# Reading a nanobody interface, change by change

The target is a UPF0175 family protein from a Saprospiraceae bacterium: MVLIDDSLLEAASMSEQELKVELALMLYAQQRLSFGQARKLADMGYYEFEKLLFDRHIASHYDIEEFKEDIKTVEILRRDSNQ

The starting binder is a nanobody (VHH): QVQLVESGGGSVQAGGSLRLSCAASGSTFGIIIMGWYRQAPGKQRELVAAITAFGITAYADFVKGRFTISRDNAKNTVYLQMNSLKPEDTAVYYCKAVQESARNPDAFYDYWGQGTQVTVSS

The site is mostly helical. The binder's CDR2 loop lies against target Y47, E50, F54, Y62 and F67, its CDR1 meets target Y46 and Y47, and its CDR3 reaches target Y46, V74 and R78. Numbering runs sequentially along each chain, without an antibody scheme.

All structures and effects here come from a structural model, so they are plausible predictions that no experiment has checked. Each variant changes the binder and is compared with the reference, the best design so far.

## F54E and Y109D

What happens when aromatic residues in CDR2 and CDR3 become acidic?

Result: The pair is predicted to destabilize the complex, and the variant has no reliable placement. Binder F54 lay against target Y47, E50, K51 and F54, and binder Y109 against target R78. Lost ring packing and a new charge near target E50 are possible causes.

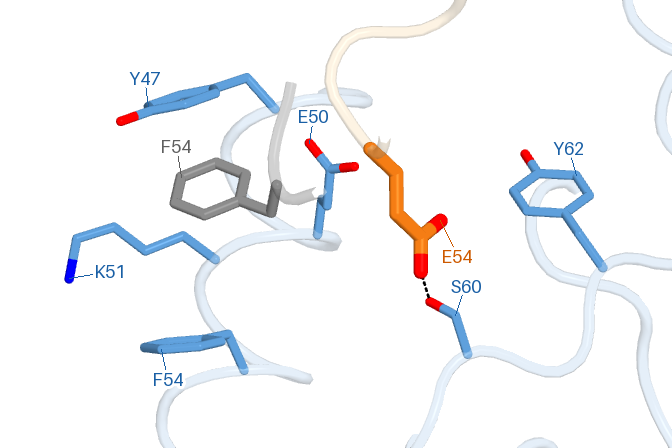
F54E beside target Y47, E50, K51 and F54, with the old side chain gray, the new one orange and target residues blue. The close-ups each come from a single predicted structure, whose polar contacts are dashed; some don't hold up in repeat predictions, and the text doesn't count them.

## G30I and T52K

How does the site take an isoleucine in CDR1 and a lysine in CDR2?

Result: These changes are predicted to stabilize the complex, and both enter the reference. I30 reaches target Y47, where glycine had no lasting contact. T52 hydrogen-bonded to target E50, whereas K52 lies along target Y46, E50 and Y62, hydrogen-bonds to Y46 and forms a salt bridge with D70. A long, positive side chain seems suited to this aromatic, acidic patch, though either change could supply the gain.

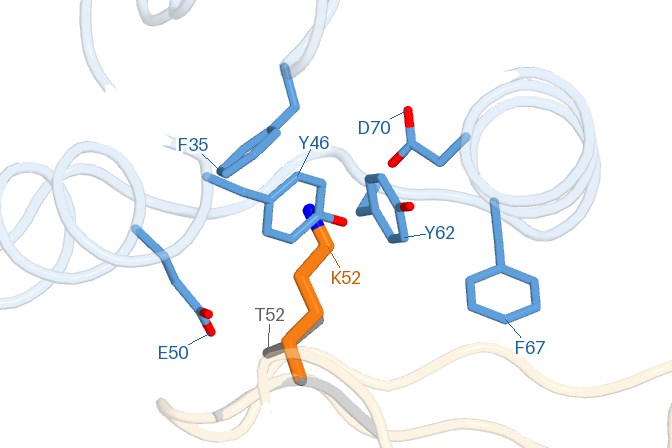
T52K among target Y46, E50, Y62 and D70.

## K52W and A58T

What if CDR2 carries tryptophan at 52 and threonine at 58?

Result: The model predicts a less stable complex. W52 adds packing against target F35 but lacks lysine's hydrogen bond and salt bridge, which may matter more. T58 touches target I64 and F67 just as alanine did.

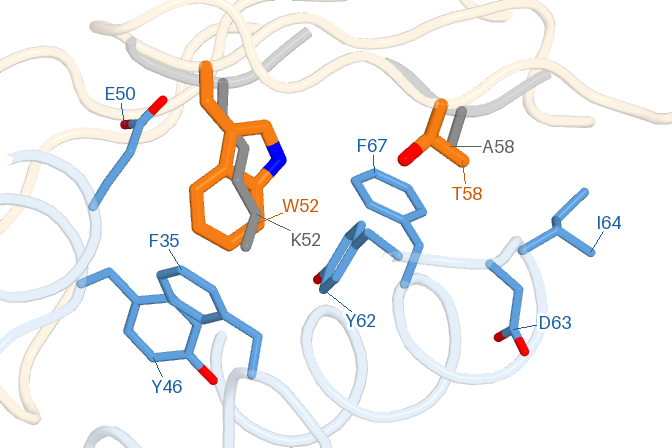
K52W and A58T with target F35, Y46, E50, Y62, I64 and F67.

## F108L and Y109I

What follows when two CDR3 rings become aliphatic?

Result: Predicted stability is about the same, so the reference stays. L108 keeps phenylalanine's contacts with target Y46 and V74, suggesting that leucine can cover this patch. Y109 only grazed target R79, and I109 has no lasting partner.

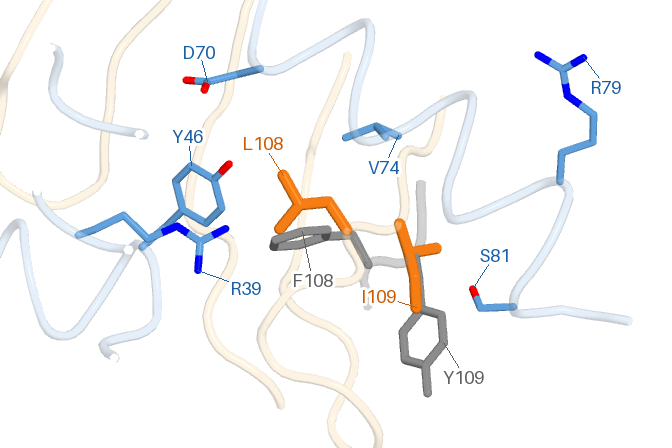
F108L and Y109I near target Y46, V74 and R79.

## A107G

What does removing a methyl group from CDR3 do?

Result: The change is predicted to leave stability essentially unaltered and is not kept. Alanine brushed target L77 and glycine brushes target R79, so there was probably little packing to lose.

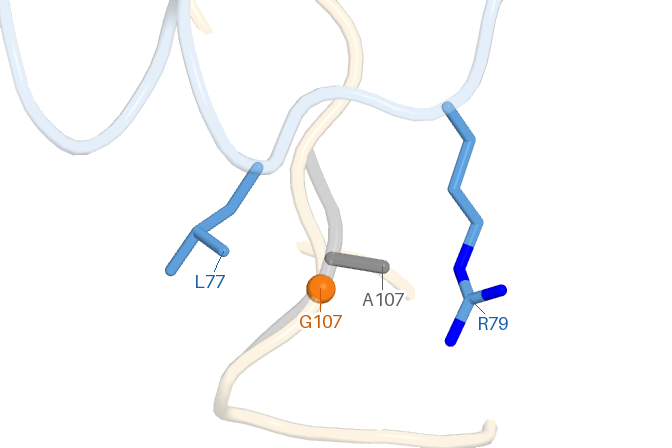
A107G near target L77 and R79.

## A107E and F108W

How do an acid and a larger ring fare side by side in CDR3?

Result: Together they are predicted to stabilize the complex, and both are carried forward. W108 extends the contact with target Y46 and V74 to T73 and L77, while E107 has no steady partner. Binder I33, Y37 and K96 now meet target D70, F67 and I71, respectively, although salt bridges to target D70 and R39 disappear. Broader packing is a plausible cause, but the two changes are not separated.

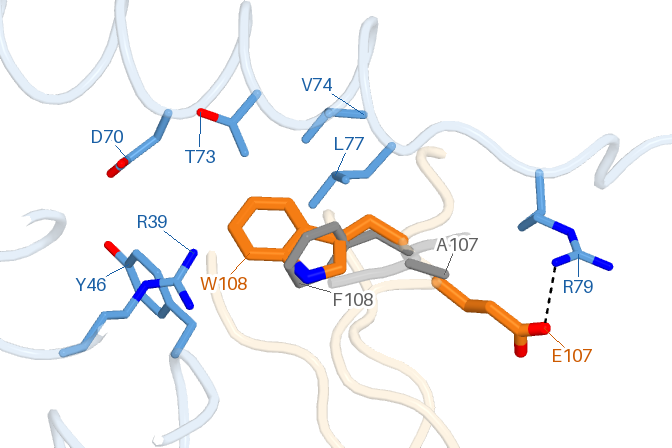
F108W and A107E with target Y46, T73, V74 and L77.

## E107Y

What does tyrosine do in place of the new glutamate?

Result: This change is predicted to destabilize the complex. Y107 only skims target L77, while binder I33 and K96 lose their packing and binder E100 loses its hydrogen bond to the target Y47 backbone. Since glutamate had no steady contact, the effect may be indirect.

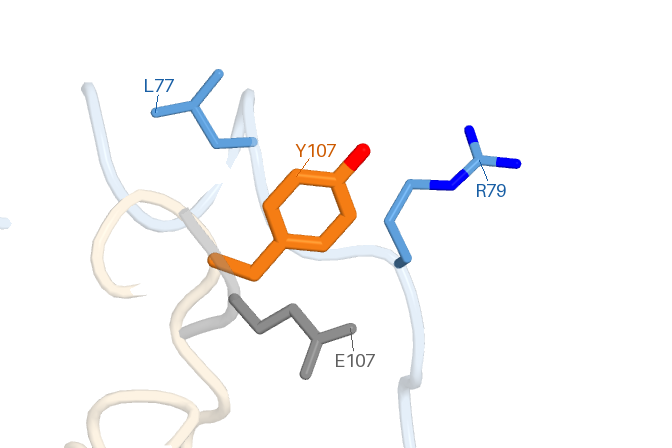
E107Y near target L77 and R79.

## K52E and Y111D

What if CDR2 reverses a charge and CDR3 gains an acid?

Result: Strong destabilization is predicted, and the model finds no dependable binding arrangement. In the reference, K52 lies against target E50 and pairs with target E66, so glutamate there would probably be repelled. Y111 had no steady target contact, but its replacement may also contribute.

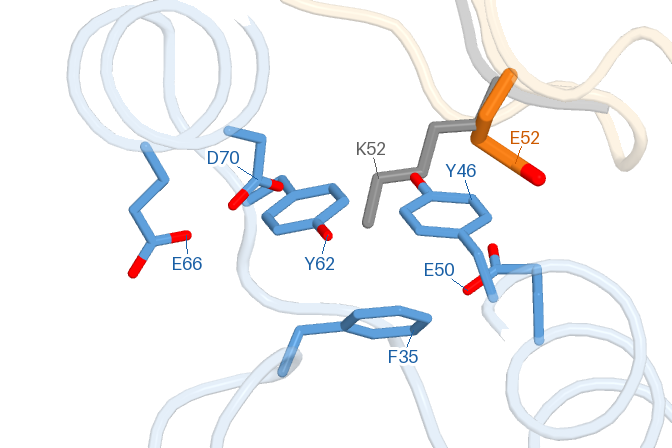
K52E among target Y46, E50, Y62 and E66.

## F54I and D110E

How do a branched side chain in CDR2 and a longer acid in CDR3 fare?

Result: The pair is predicted to destabilize the complex greatly. I54 keeps the backbone hydrogen bond to target E50 but no longer covers target Y47 and K51. E110 touches target I76, giving up aspartate's contact with target V74 and its salt bridge with R78. Either loss could matter.

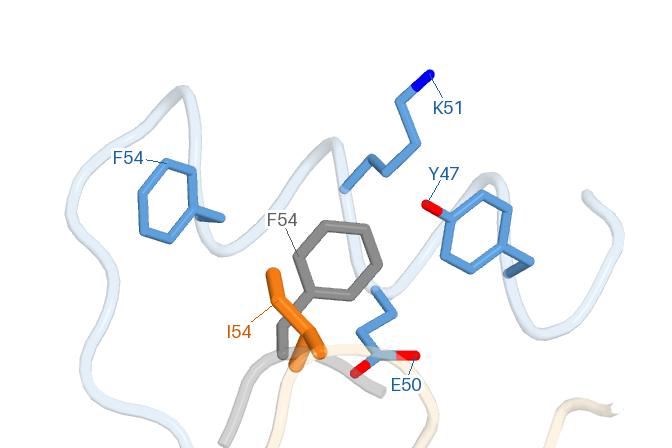
F54I with target Y47, E50, K51 and F54.

## I56N

What happens when a hydrophobic CDR2 residue turns polar?

Result: On its own, I56N is predicted to stabilize the complex, and it joins the reference. Isoleucine rested against target S60 and Y62, whereas asparagine hydrogen-bonds to S60. This target loop seems to favor a polar partner over hydrophobic packing.

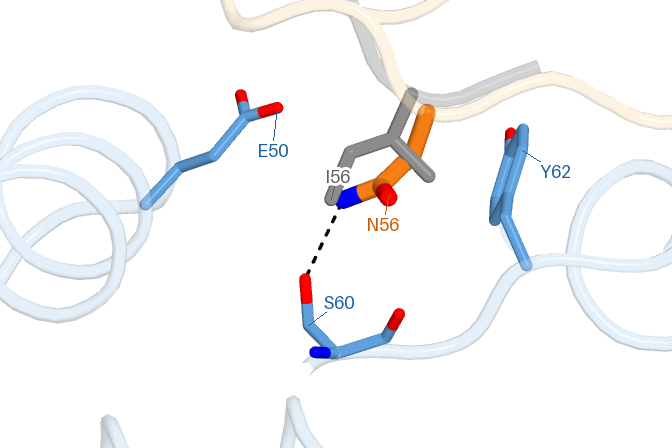
I56N beside target E50, S60 and Y62.

## A50F and F54V

Can CDR2 gain a ring at 50 while giving one up at 54?

Result: A much less stable complex is predicted. F50 adds target Y62 to alanine's contact with F67, but V54 loses target Y47 and K51. The binder shifts, and its I33, Y37 and V98 lose their packing. Crowding at 50 and lost coverage at 54 are both possible causes.

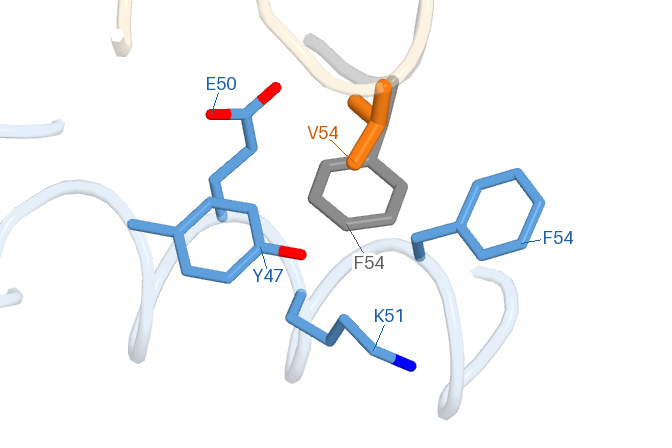
F54V with target Y47, E50, K51 and F54.

## K52W

What does tryptophan at CDR2 position 52 do by itself?

Result: It is predicted to destabilize the complex sharply. W52 lies against target E50, Y62 and F67 but loses lysine's hydrogen bond and packing with target Y46. The binder moves, pulling its I33 and Y37 off target D70 and F67. Bulk apparently cannot replace a flexible, positively charged side chain here.

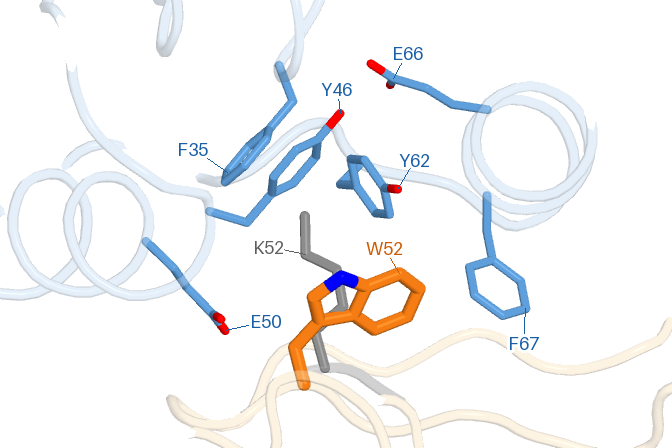
K52W among target Y46, E50, Y62 and F67.

## K52S and E100Q

What comes of neutralizing one charge in CDR2 and another in CDR3?

Result: The model predicts a large loss of stability. S52 hydrogen-bonds to target E50 but loses lysine's contacts with target Y46 and Y62. Q100 keeps its hydrogen bonds to the backbone of target Y46 and Y47, though it stops packing against Y46. The contacts point more toward position 52, without isolating it.

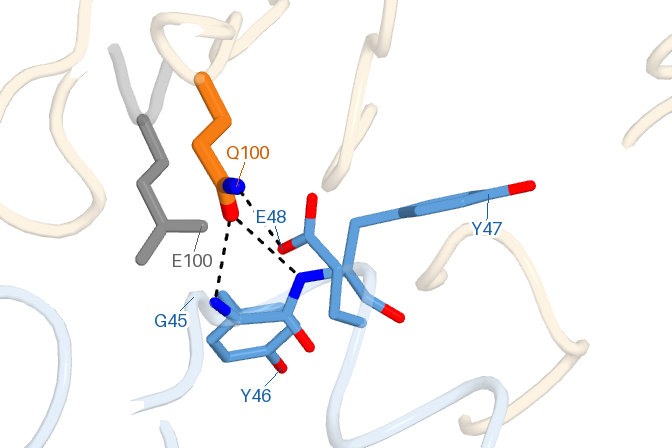
E100Q beside target G45, Y46 and Y47.

## F54S and D110E

How does serine at CDR2 position 54 combine with the longer CDR3 acid?

Result: This pair is predicted to destabilize the complex severely, and the binder shifts. S54 adds a hydrogen bond to target E50 but abandons target Y47, K51 and F54. E110 retains the salt bridge with target R78 this time, while trading target V74 for I76. These polar contacts seem unable to make up for the lost packing.

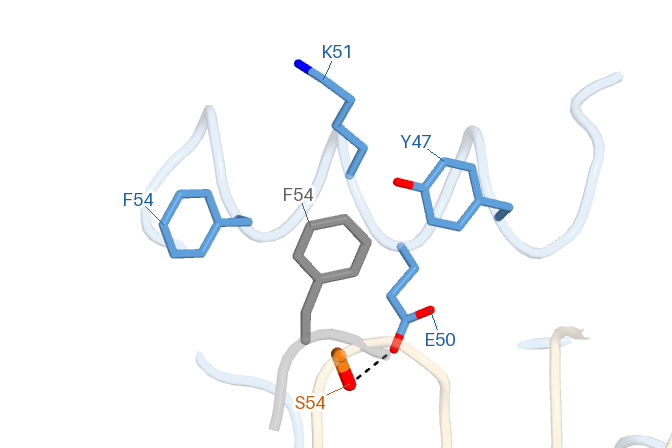
F54S with target Y47, E50, K51 and F54.

## A53H

What does a larger side chain do at CDR2 position 53?

Result: No clear shift in stability is predicted, and alanine stays. Histidine rests on target Y47 as alanine did, suggesting spare room that brings little reward when filled.

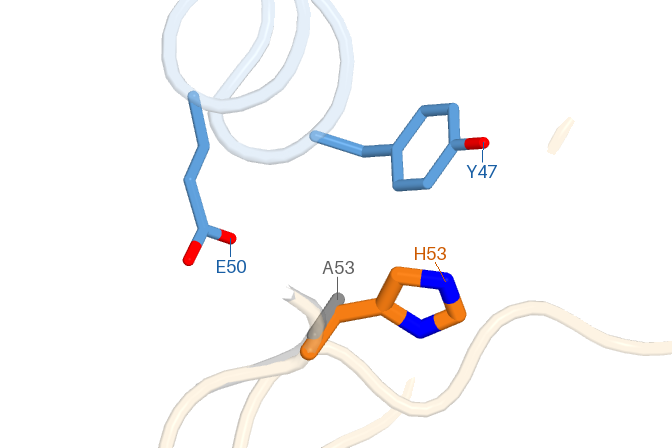
A53H beside target Y47 and E50.

## N56T and E100S

How do small hydroxyl side chains serve at 56 in CDR2 and 100 in CDR3?

Result: They are predicted to destabilize the complex. T56 preserves the hydrogen bond to target S60 and adds packing with target H61 and Y62. S100 loses glutamate's hold on target G45 and the backbone of Y46 and Y47. Serine is probably too short, making it the likelier cause.

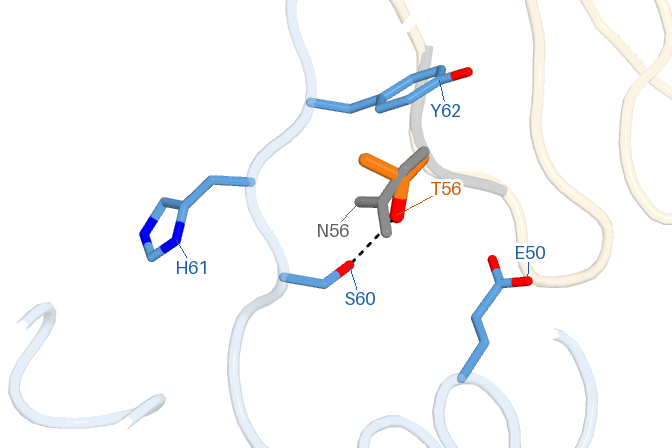
N56T with target S60, H61 and Y62.

## Y59T

What happens when CDR2 position 59 loses its ring?

Result: The complex is predicted to be about as stable as before, so the reference is unchanged. Both side chains only graze target I64, which suggests a peripheral position.

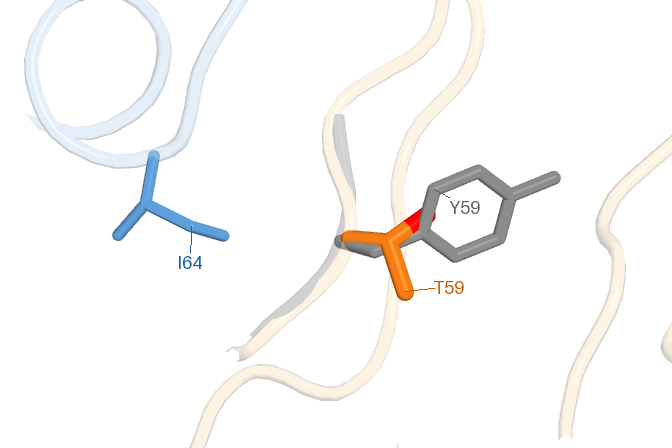
Y59T near target I64.

## T57A and W108V

What follows from trimming 57 in CDR2 and 108 in CDR3?

Result: Destabilization is predicted. Position 57 is marginal to the interface with either side chain. V108 keeps target V74 and gains I76 and backbone hydrogen bonds, but loses tryptophan's packing with target Y46, T73 and L77. Valine may be too small to span this patch.

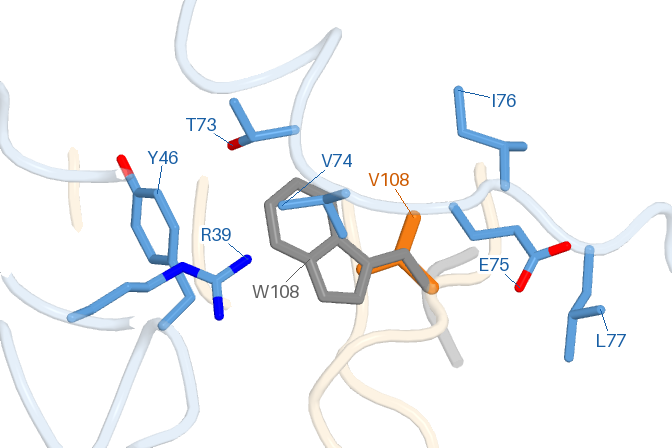
W108V with target Y46, T73, V74, I76 and L77.

## F54V and T57M

How does CDR2 fare with valine at 54 and methionine at 57?

Result: The changes are predicted to destabilize the complex. V54 stays on target E50 but loses target Y47, K51 and F54. M57, like threonine, scarcely reaches target Y62, so the missing ring is the more likely explanation.

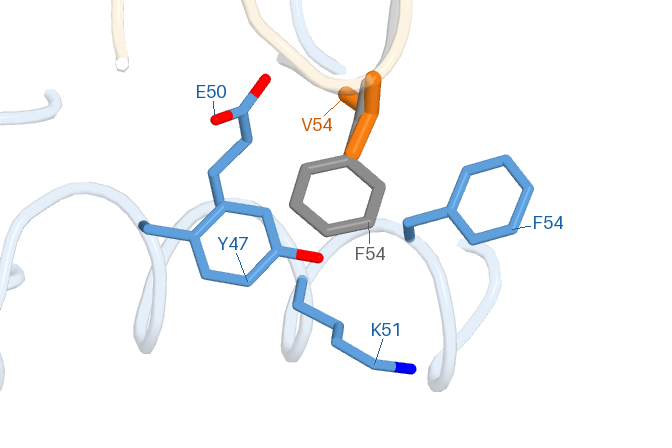
F54V beside target Y47, E50, K51 and F54.

## The final design

The best design carries G30I, T52K, I56N, A107E and F108W. It is predicted to form a far more stable complex than the starting binder, with a confidently modelled interface.

Its sequence is: QVQLVESGGGSVQAGGSLRLSCAASGSTFIIIIMGWYRQAPGKQRELVAAIKAFGNTAYADFVKGRFTISRDNAKNTVYLQMNSLKPEDTAVYYCKAVQESARNPDEWYDYWGQGTQVTVSS

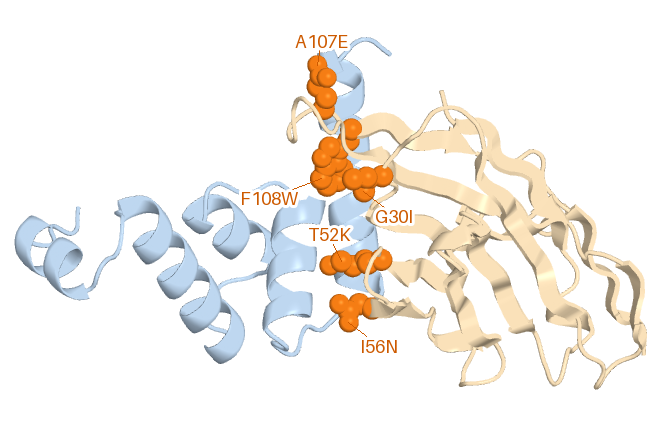
The final complex, with the target pale blue, the binder pale orange and the side chains that differ from the start as orange spheres.

## What this target wants

In CDR2, the predictions favor lysine at 52, reaching along target Y46, E50 and Y62, and asparagine at 56 to hydrogen-bond with target S60. They favor phenylalanine at 54 to cover target Y47, E50, K51 and F54. Every variant replacing that ring fares worse, although each carries a second change.

In CDR3, they favor a large hydrophobic residue at 108, with tryptophan alongside E107 doing best. Position 100 appears to need a long polar side chain that reaches the backbone of target Y46 and Y47. Binder D110 pairs with target R78, and I30 in CDR1 adds packing on target Y47, though neither is tested alone. Binder positions 53 and 59 look tolerant.

The predictions argue against tryptophan at 52 and tyrosine at 107 and, less directly, against acidic or short residues at 52. They also disfavor changes that pull binder I33 and Y37 away from target D70 and F67. An added contact is not enough by itself: the salt bridge between binder D106 and target R39 returns in many variants that are predicted to be less stable.